Antibody Fv designs against anti-sigma factor antagonist

Target, anti-sigma factor antagonist: MTFTVTHARLDGGRARLRLAGELDLSTAPELTAAIDRLAAEGHRELLLDLTELTFCDSTGIAAFVRGDNLTAAAGGWLRITGATGRVARVLEMTGLADVLCYEADRADPATPAAS

Starting Fv, with heavy (HC) and light (LC) chains each numbered sequentially: VH: QVQLQESGPGLVAPSQSLSITCTVSGFSLSTNIVNWVRQPPGKGLEWLGMITGSGVTAYNSALKSRLSISKDNSKSQVFLKMNSLHTDDTARYYCAREENLAFDYWGQGTTVTVSS VL: DIVLTQSPASLSASVGETVTITCRASGNVLFTLAWYQQKQGKSPQLLVYYVSNLADGVPSRFSGSGSGTQYSLKINSLQPDDFGSYYCQHALRVPTFGGGTKLEIK

This is the structural model for those sequences.
């Protein structure tokens, strides 16, 4: 299985997206399209669950930034959770972990603070 | 052979509305983001807004109340509308494709002069 | 919004020289920094994206570098065709451009 994204609506216009597999040049458009569709449907607060994501390169990282840009412009937010291994290391190296990662210590995912 | 081309009114009176059309080829509007940027004479570049493949828009906060971006995917056209024009809105207006979080293809731009 | 401050605002240099243009951000723009060249009367053209990746067709004498809030565009061995204005741009949340640097060839 190369890449999948599935989602479930949450209350208050939120959605959770579960990512599995490898996020790279060939698969990032699927994530970008999913985020774009959810935003167009009024879901402006997105939590990306990376628990089953096994690979992410610069194209994948750019897709997360695009999603954050889109949700922020709509007055919402995008956060990521569950990254491990080399995916977590890529998020740390790019600085994105400090901006997008959800942890109990930082903020409630329902109402994250603007940074 | 990605191409973008802007077409606009040239001269517009203050307080009127501006409409510019960006016609694209070589890529699909249903899966790509188009941005609008302007450049007043002798000055730098100012981002105006964007529209996504699904039609989600975002705008420069200082101009948001006067801007509207829309598109027609089947005609490969993106539209910029700006209301309540001021002479300060005199600029060259560009549309550009977004790729890799940057603007990789730009139209030639169209000059709009706001003058009585 | 993040403000990008370019320096110098203008400079003159001779063919064959190496120049560096800087872009300072008022906040961290991560890896989203791009550079554009704009020749008189023409549209901007992408030179660099993701801080240091050259766009297709851009000569290797151009290079970008930096991180956090400090970024640079270096042009080795200037050619007559390098005359024009250069802009940095970030794409974190709301894109903004630097004020530009005008490069004149002596």
């Amino acid at each position: 299985m190369t890449f999948t994204v599935t989602h479930a609506r949450l209350d208050g216009g939120r959605a959770r997206l579960r990512l599995a597999g490898e996020l790279d040049l060939s698969t990032a458009p699927e994530l970008t399209a999913a985020i774009d569709r959810l935003a167009a449907e009024g879901h402006r607060e997105l939590l990306l669950d990376l628990t089953e994501l096994t690979f992410c390169d610069s194209t994948g990282i750019a897709a997360f930034v695009r999603g954050d840009n889109l949700t922020a412009a709509a007055g919402g937010w995008l956060r990521i959770t569950g990254a491990t291994g080399r995916v977590a290391r890529v998020l740390e190296m790019t600085g994105l972990a400090d901006v997008l990662c959800y942890e109990a210590d930082r903020a409630d995912p329902a109402t994250p603070a603007a940074s | 052979q990605v191409q973008l081309q802007e077409s606009g009114p040239g001269l517009v009176a203050p307080s009127q509305s501006l409409s510019i059309t960006c016609t694209v080829s070589g890529f699909s509007l249903s899966t790509n983001i188009v941005n609008w940027v302007r450049q007043p004479p002798g000055k730098g570049l100012e981002w105006l807004g964007m529209i996504t493949g699904s039609g989600v828009t975002a705008y420069n906060s200082a101009l948001k109340s006067r801007l509207s971006i829309s598109k027609d995917n089947s005609k490969s056209q993106v539209f910029l509308k700006m209301n309540s024009l001021h002479t300060d809105d005199t600029a060259r207006y560009y549309c550009a494709r977004e790729e890799n979080l940057a603007f990789d293809y730009w139209g030639q731009g169209t000059t709009v002069t706001v003058s009585s | 919004d993040i403000v990008l401050t370019q320096s110098p605002a203008s400079l003159s240099a001779s063919v064959g020289e190496t120049v560096t243009i800087t872009c300072r951000a008022s906040g961290n723009v991560l890896f989203t920094l791009a550079w554009y060249q704009q020749k008189q009367g023409k549209s901007p053209q992408l030179l660099v994206y993701y801080v240091s990746n050259l766009a297709d067709g851009v000569p290797s004498r151009f290079s970008g570098s930096g991180s956090g809030t400090q970024y640079s565009l270096k042009i080795n061995s200037l050619q007559p065709d390098d005359f024009g204005s250069y802009y940095c741009q970030h794409a974190l949340r709301v894109p903004t451009f630097g004020g530009g640097t005008k490069l004149e060839i002596k």

The structures and binding effects described here are computed predictions, not experimental measurements.

1. The first mutant combines HC S to G at position 54 (CDR-H2) with LC L to Y at position 92 (CDR-L3), and the calculation favors it over the starting design. Glycine gives up serine's side-chain hydrogen bond and packing against target D36 but keeps the backbone hydrogen bond. Where leucine only grazed the target, LC Y92 hydrogen-bonds to target D68, and LC F31 gains contact with target L96. Pairing a hydroxyl with a carboxylate plausibly helps, though the edits cannot be credited separately. Both are carried forward in the running best design, the template.

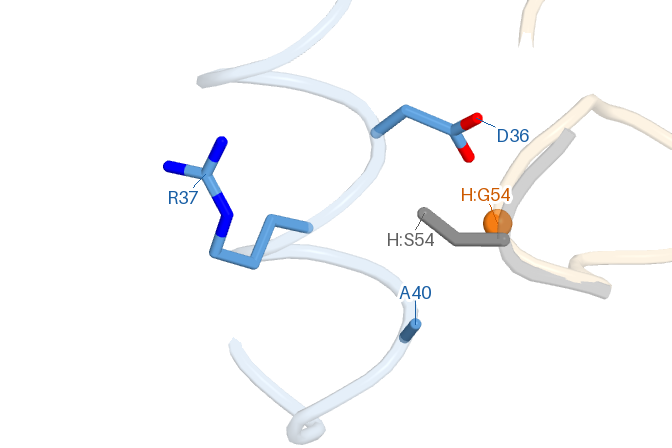
HC S to G at position 54 near target D36, R37 and A40, with the old side chain gray, the new one orange and target residues blue. Only one of the repeated predictions is pictured each time, with dashes for its possible hydrogen bonds; the text counts only contacts that most of the models share.

2. LC A to I at position 91 with LC R to T at position 93 is strongly disfavored. Both CDR-L3 positions keep their backbone hydrogen bonds to target N69, but threonine loses arginine's salt bridge to target D68 and its packing on D68 and A72. That loss, or crowding by the branched isoleucine, could be responsible.

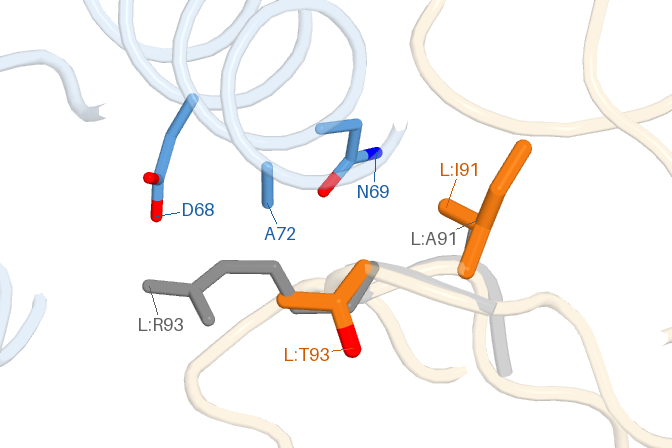
LC A to I at position 91 and R to T at position 93, near target D68, N69 and A72.

3. The calculation is indifferent to HC G to A at position 53. This CDR-H2 residue hydrogen-bonds to target D36 through its backbone, and the bond survives the added methyl group. The template stays as it is.

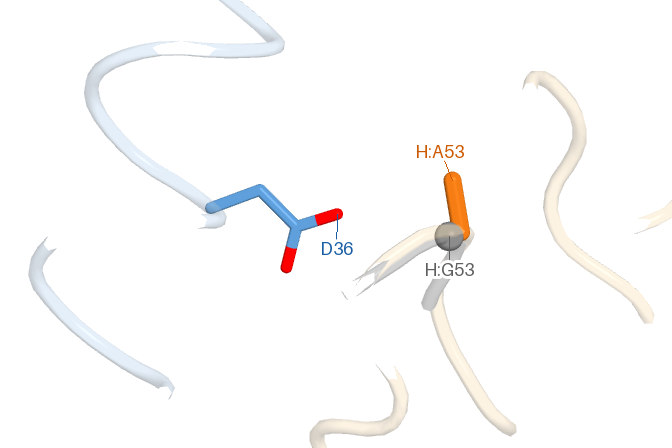
HC G to A at position 53 beside target D36.

4. LC A to R at position 91 together with LC R to N at position 93 is heavily disfavored by the calculation. The mutant has no reliable modelled pose, so its contacts cannot be read. As in mutant 2, position 91 grows while position 93 shrinks, a combination that may disturb the fit of CDR-L3 against the target helix bearing D68 and N69.

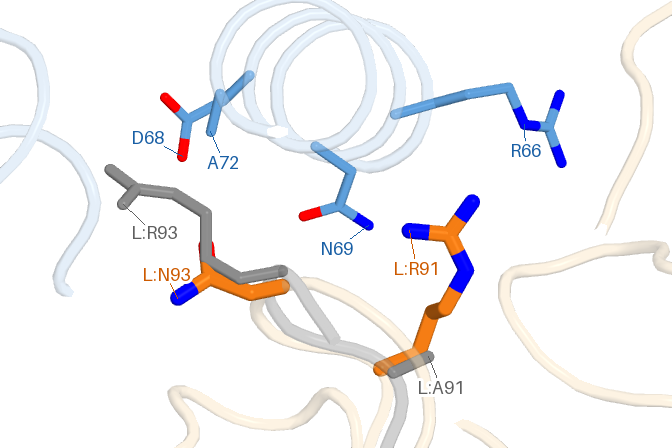
LC A to R at position 91 and R to N at position 93, overlaid on the template's pose near target R66, D68, N69 and A72.

5. Changing LC L to I at position 30, in CDR-L1, makes no appreciable difference. Leucine rests on target G95 and L96, whereas isoleucine keeps only L96, and neighboring LC F31 loses its own L96 contact. This hydrophobic patch seems to tolerate some rearrangement.

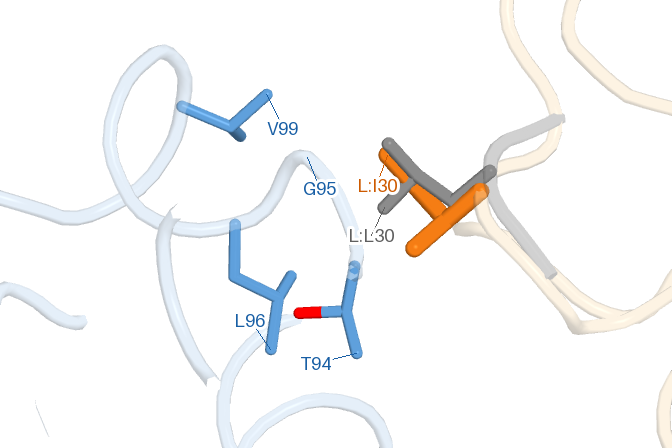
LC L to I at position 30 near target T94, G95, L96 and V99.

6. LC R to H at position 93 is neither favored nor disfavored. Histidine replaces the salt bridge to target D68 with a hydrogen bond, packs against target D68, N69 and A72, and keeps the backbone bond to N69. A full positive charge therefore appears dispensable here.

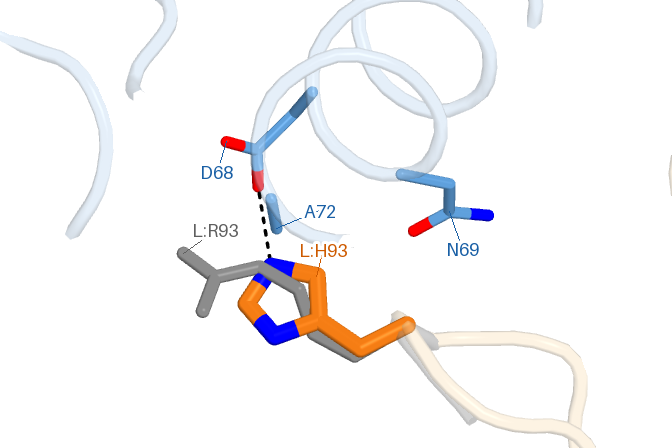
LC R to H at position 93 beside target D68, N69 and A72.

7. The calculation strongly disfavors HC L to N at position 101. This CDR-H3 leucine lies against target A62 and V65, a nonpolar stretch of helix. Asparagine still touches A62 and hydrogen-bonds to its backbone, but leaves V65. LC L30 and F31 gain contacts with target V99 and T94 respectively, while HC T52, G53 and G54 all lose their bonds to target D36. A polar group seems to suit this surface poorly and to shift the wider interface.

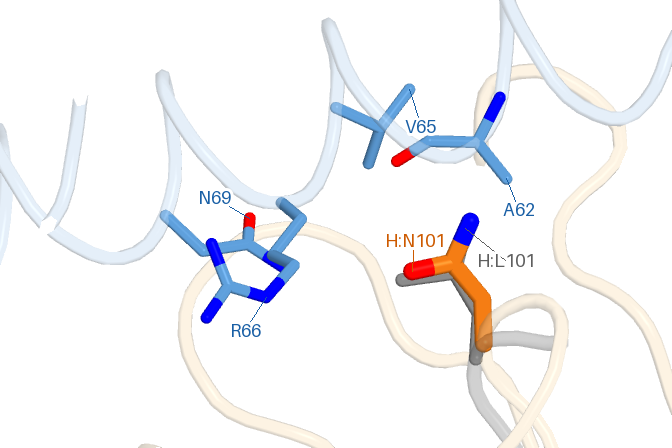
HC L to N at position 101 near target A62, V65, R66 and N69.

8. HC L to V at position 101 is disfavored too, though less severely. Valine keeps the packing on target A62 and V65 and adds R66, so the contacts alone do not explain the decline. Staying nonpolar probably limits the cost, while leucine's longer reach may give the better fit.

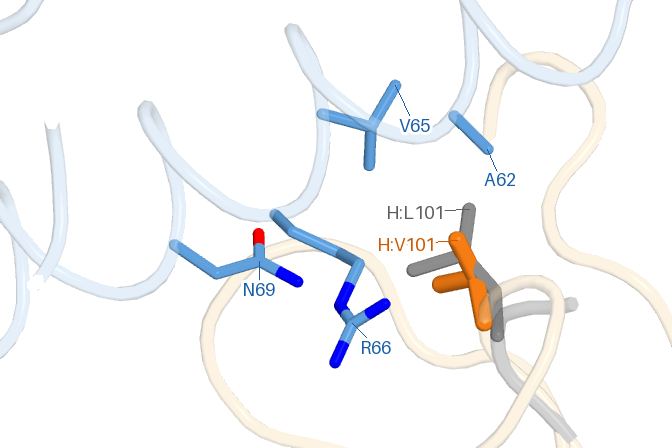
HC L to V at position 101 near target A62, V65, R66 and N69.

9. With LC L to Y at position 30 and LC R to M at position 93, the calculation shows no clear preference. Tyrosine adds target V65 to the G95 and L96 contacts, while methionine retains only the backbone bond to target N69. Elsewhere, LC N28 hydrogen-bonds to the backbone of target T94, LC F31 reaches target S58 and HC V56 reaches target A73. HC I33 leaves target R66, and HC T52 and G53 lose their bonds to target D36. Gains and losses may cancel, and the template is retained.

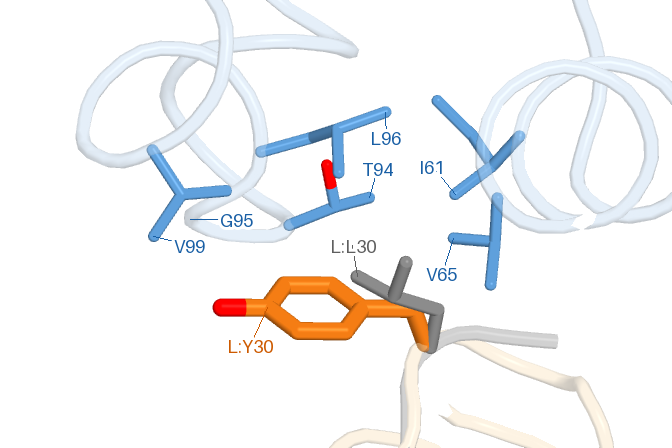
LC L to Y at position 30 near target V65, G95 and L96, with the old binder overlaid on the new pose.

10. Pairing HC I to D at position 33 (CDR-H1) with HC G to N at position 54 leaves the prediction about level. Aspartate turns a packing contact with target R66 into a salt bridge, but also sits near the like-charged target D36. Asparagine packs on D36 in place of glycine's backbone hydrogen bond, and HC G53 loses its bond to D36 as well. Neither edit is kept from this mutant.

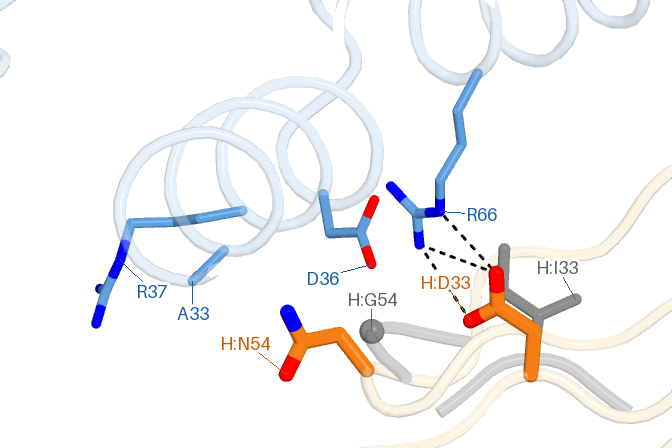
HC I to D at position 33 and G to N at position 54, near target D36, R37 and R66.

11. HC A to L at position 58 has a neutral result. Either side chain at this CDR-H2 position only brushes target A73, so the extra bulk finds little to pack against. LC R93 loses its packing on target D68 without evident cost.

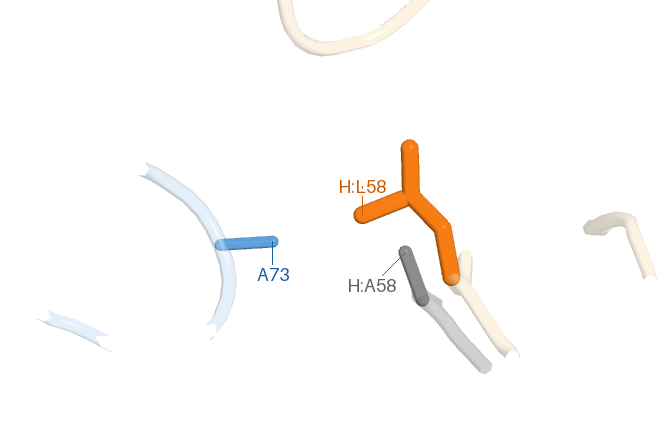
HC A to L at position 58 near target A73.

12. For HC E to Y at position 99, the outcome is essentially unchanged. The CDR-H3 glutamate makes only glancing contact with target R66, and tyrosine does the same with target L25. The position appears peripheral.

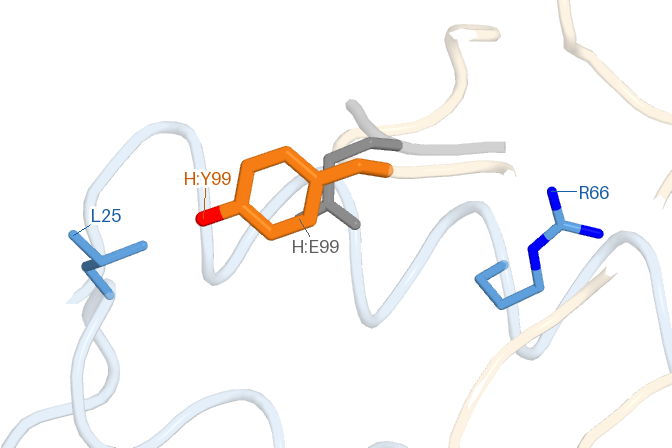
HC E to Y at position 99 near target L25 and R66.

13. HC G to R at position 54 plus LC Y to E at position 92 is sharply disfavored, and no dependable pose emerges. In the template, these positions hydrogen-bond to target D36 and D68 respectively. Arginine may be too bulky for the CDR-H2 turn, and glutamate could repel D68, but the pair does not reveal which matters more.

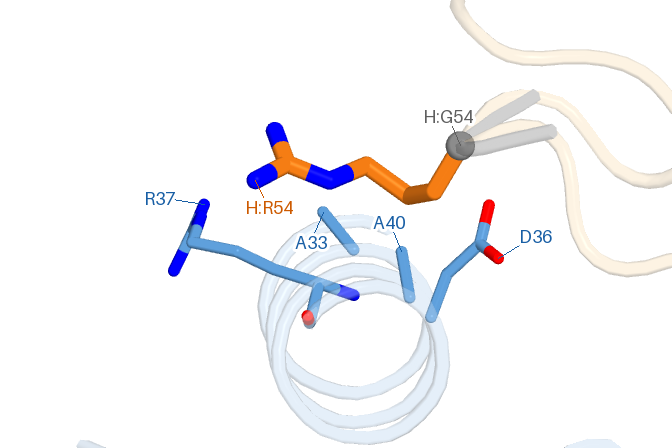
HC G to R at position 54, overlaid on the template's pose near target D36, R37 and A40.

14. On its own, HC I to D at position 33 is favored by the calculation. A salt bridge to target R66 replaces isoleucine's packing, giving the arginine a complementary charge. HC T52 gains packing on R66 and HC V56 on target D36, although HC G53 loses its bond to D36. The comparison with mutant 10 suggests that asparagine at HC position 54 cancels this benefit. HC D33 joins the template.

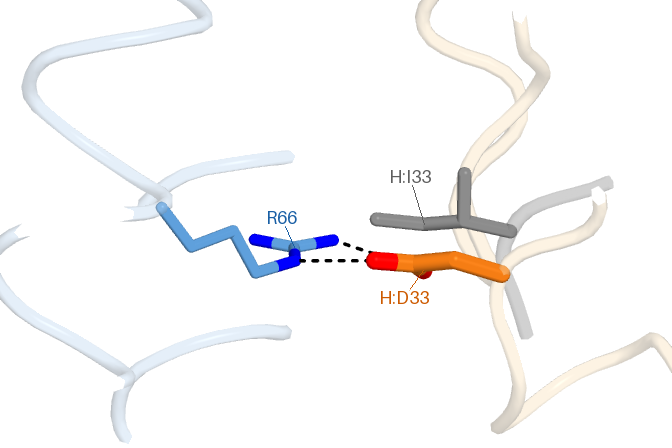
HC I to D at position 33 beside target R66.

15. The calculation disfavors HC V to Y at position 56. This CDR-H2 valine sits against target D36 and A39, whereas tyrosine contacts target A74 instead. HC T52 loses its hydrogen bond to D36 and its packing on target R66, and LC R93 no longer packs on target D68. The ring is probably too large for valine's place and unsettles its neighbors.

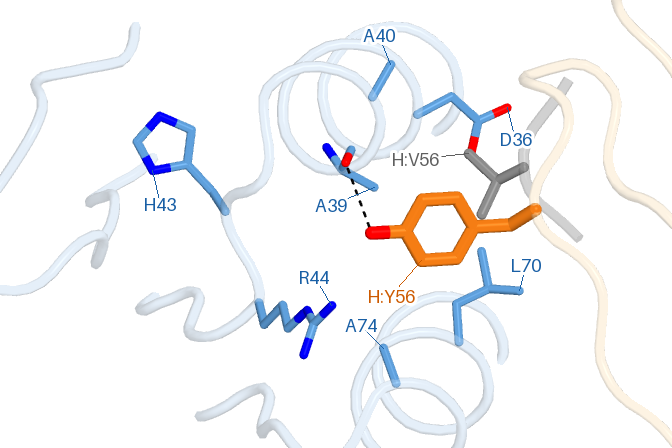
HC V to Y at position 56 near target D36, A39, L70 and A74.

16. A mutant with HC T to N at position 52 (CDR-H2) and LC Y to F at position 50 (CDR-L2) is disfavored by a wide margin. Asparagine keeps the hydrogen bond to target D36 but lacks threonine's packing on target R66 and L70. HC G54 loses its D36 bond, and HC V56 moves from target D36 and A39 to L70. Phenylalanine keeps target S58 and adds A62. The losses cluster in CDR-H2, which suggests the HC edit is the cause without isolating it.

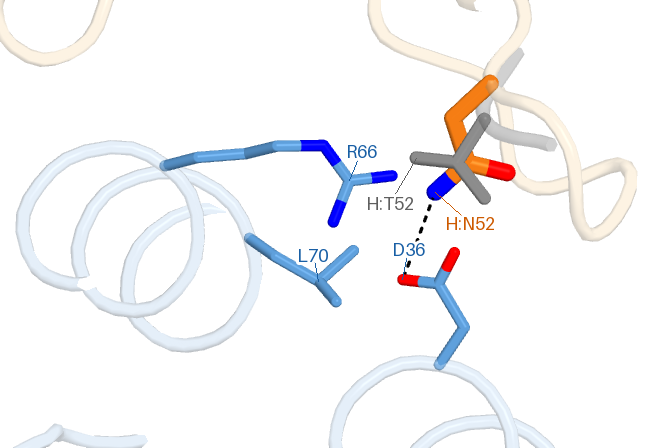
HC T to N at position 52 near target D36, R66 and L70.

17. LC Y to N at position 50 with LC A to S at position 91 comes out roughly even with the template. Asparagine withdraws to the fringe of target S58, serine preserves the backbone bond to target N69, and LC Y92 loses its bond to target D68. The ring at position 50 seems optional, and a small serine appears to fit at 91.

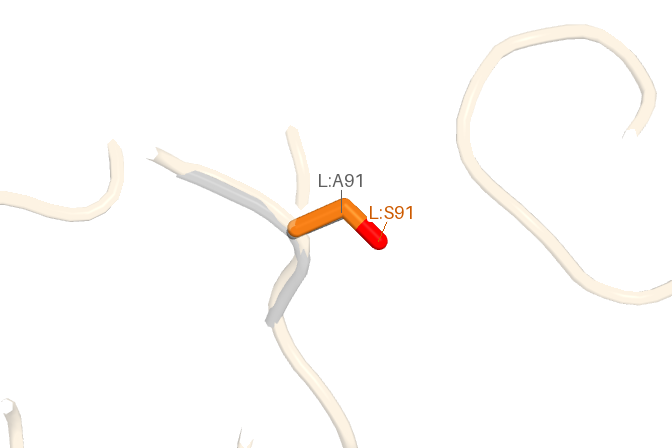
LC A to S at position 91, with no target residue near enough to be drawn.

18. LC R to Y at position 93 is disfavored by the calculation. Tyrosine swaps the salt bridge to target D68 for a hydrogen bond, keeps the D68 and A72 packing and the N69 backbone bond, and removes a positive charge near target R79. LC Y92 loses its bond to D68. Mutants 6 and 9 tolerate losing the salt bridge and mutant 17 tolerates losing the Y92 bond, so neither loss alone explains this result.

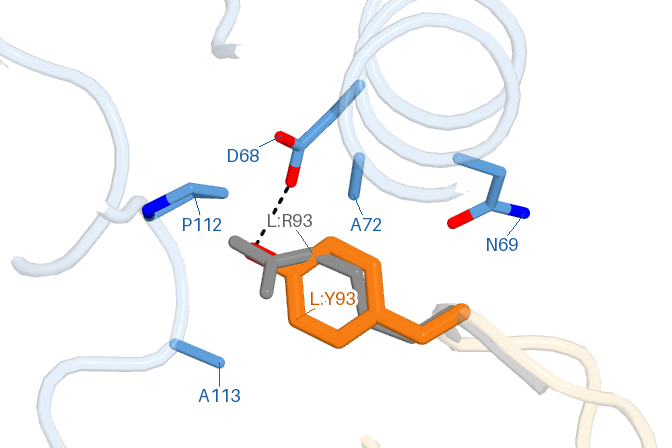
LC R to Y at position 93 near target D68, N69 and A72.

The best design overall is mutant 14, carrying HC I to D at position 33, HC S to G at position 54 and LC L to Y at position 92. It is strongly favored over the starting design, and its interface is predicted with confidence.

Final Fv: VH: QVQLQESGPGLVAPSQSLSITCTVSGFSLSTNDVNWVRQPPGKGLEWLGMITGGGVTAYNSALKSRLSISKDNSKSQVFLKMNSLHTDDTARYYCAREENLAFDYWGQGTTVTVSS VL: DIVLTQSPASLSASVGETVTITCRASGNVLFTLAWYQQKQGKSPQLLVYYVSNLADGVPSRFSGSGSGTQYSLKINSLQPDDFGSYYCQHAYRVPTFGGGTKLEIK

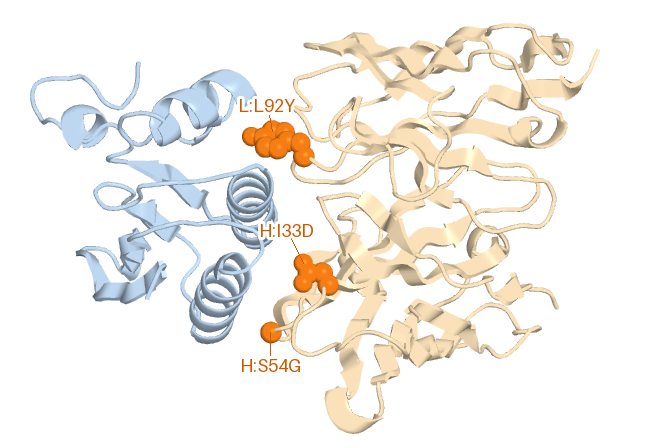
The final complex, with the target pale blue, the binder pale orange and side chains that differ from the start as orange spheres.

Against this target, the predictions favor a binder that covers the nonpolar helical surface and matches the charged residues beside it. Target A62 and V65 are best served by leucine at HC 101, with LC F31 covering target I61, V65, T94 and L96. Target R66 prefers aspartate to isoleucine at HC 33. Around target D36, the preferred CDR-H2 is compact, with threonine at 52, glycine at 54 and valine at 56. Target N69 takes backbone hydrogen bonds from LC 91 and 93, with a small residue at 91 the safer choice. Target D68 pairs well with hydrogen-bond donors, namely tyrosine at LC 92 and arginine or histidine at LC 93.

The predictions argue against asparagine or valine at HC 101 and against tyrosine at HC 56 or LC 93. Bulk at LC 91, short polar residues at LC 93, glutamate at LC 92, arginine at HC 54 and asparagine at HC 52 also warrant caution, although each appears only in a paired edit. The substitutions tried at HC 53, 58 and 99 and at LC 30 bring no predicted gain.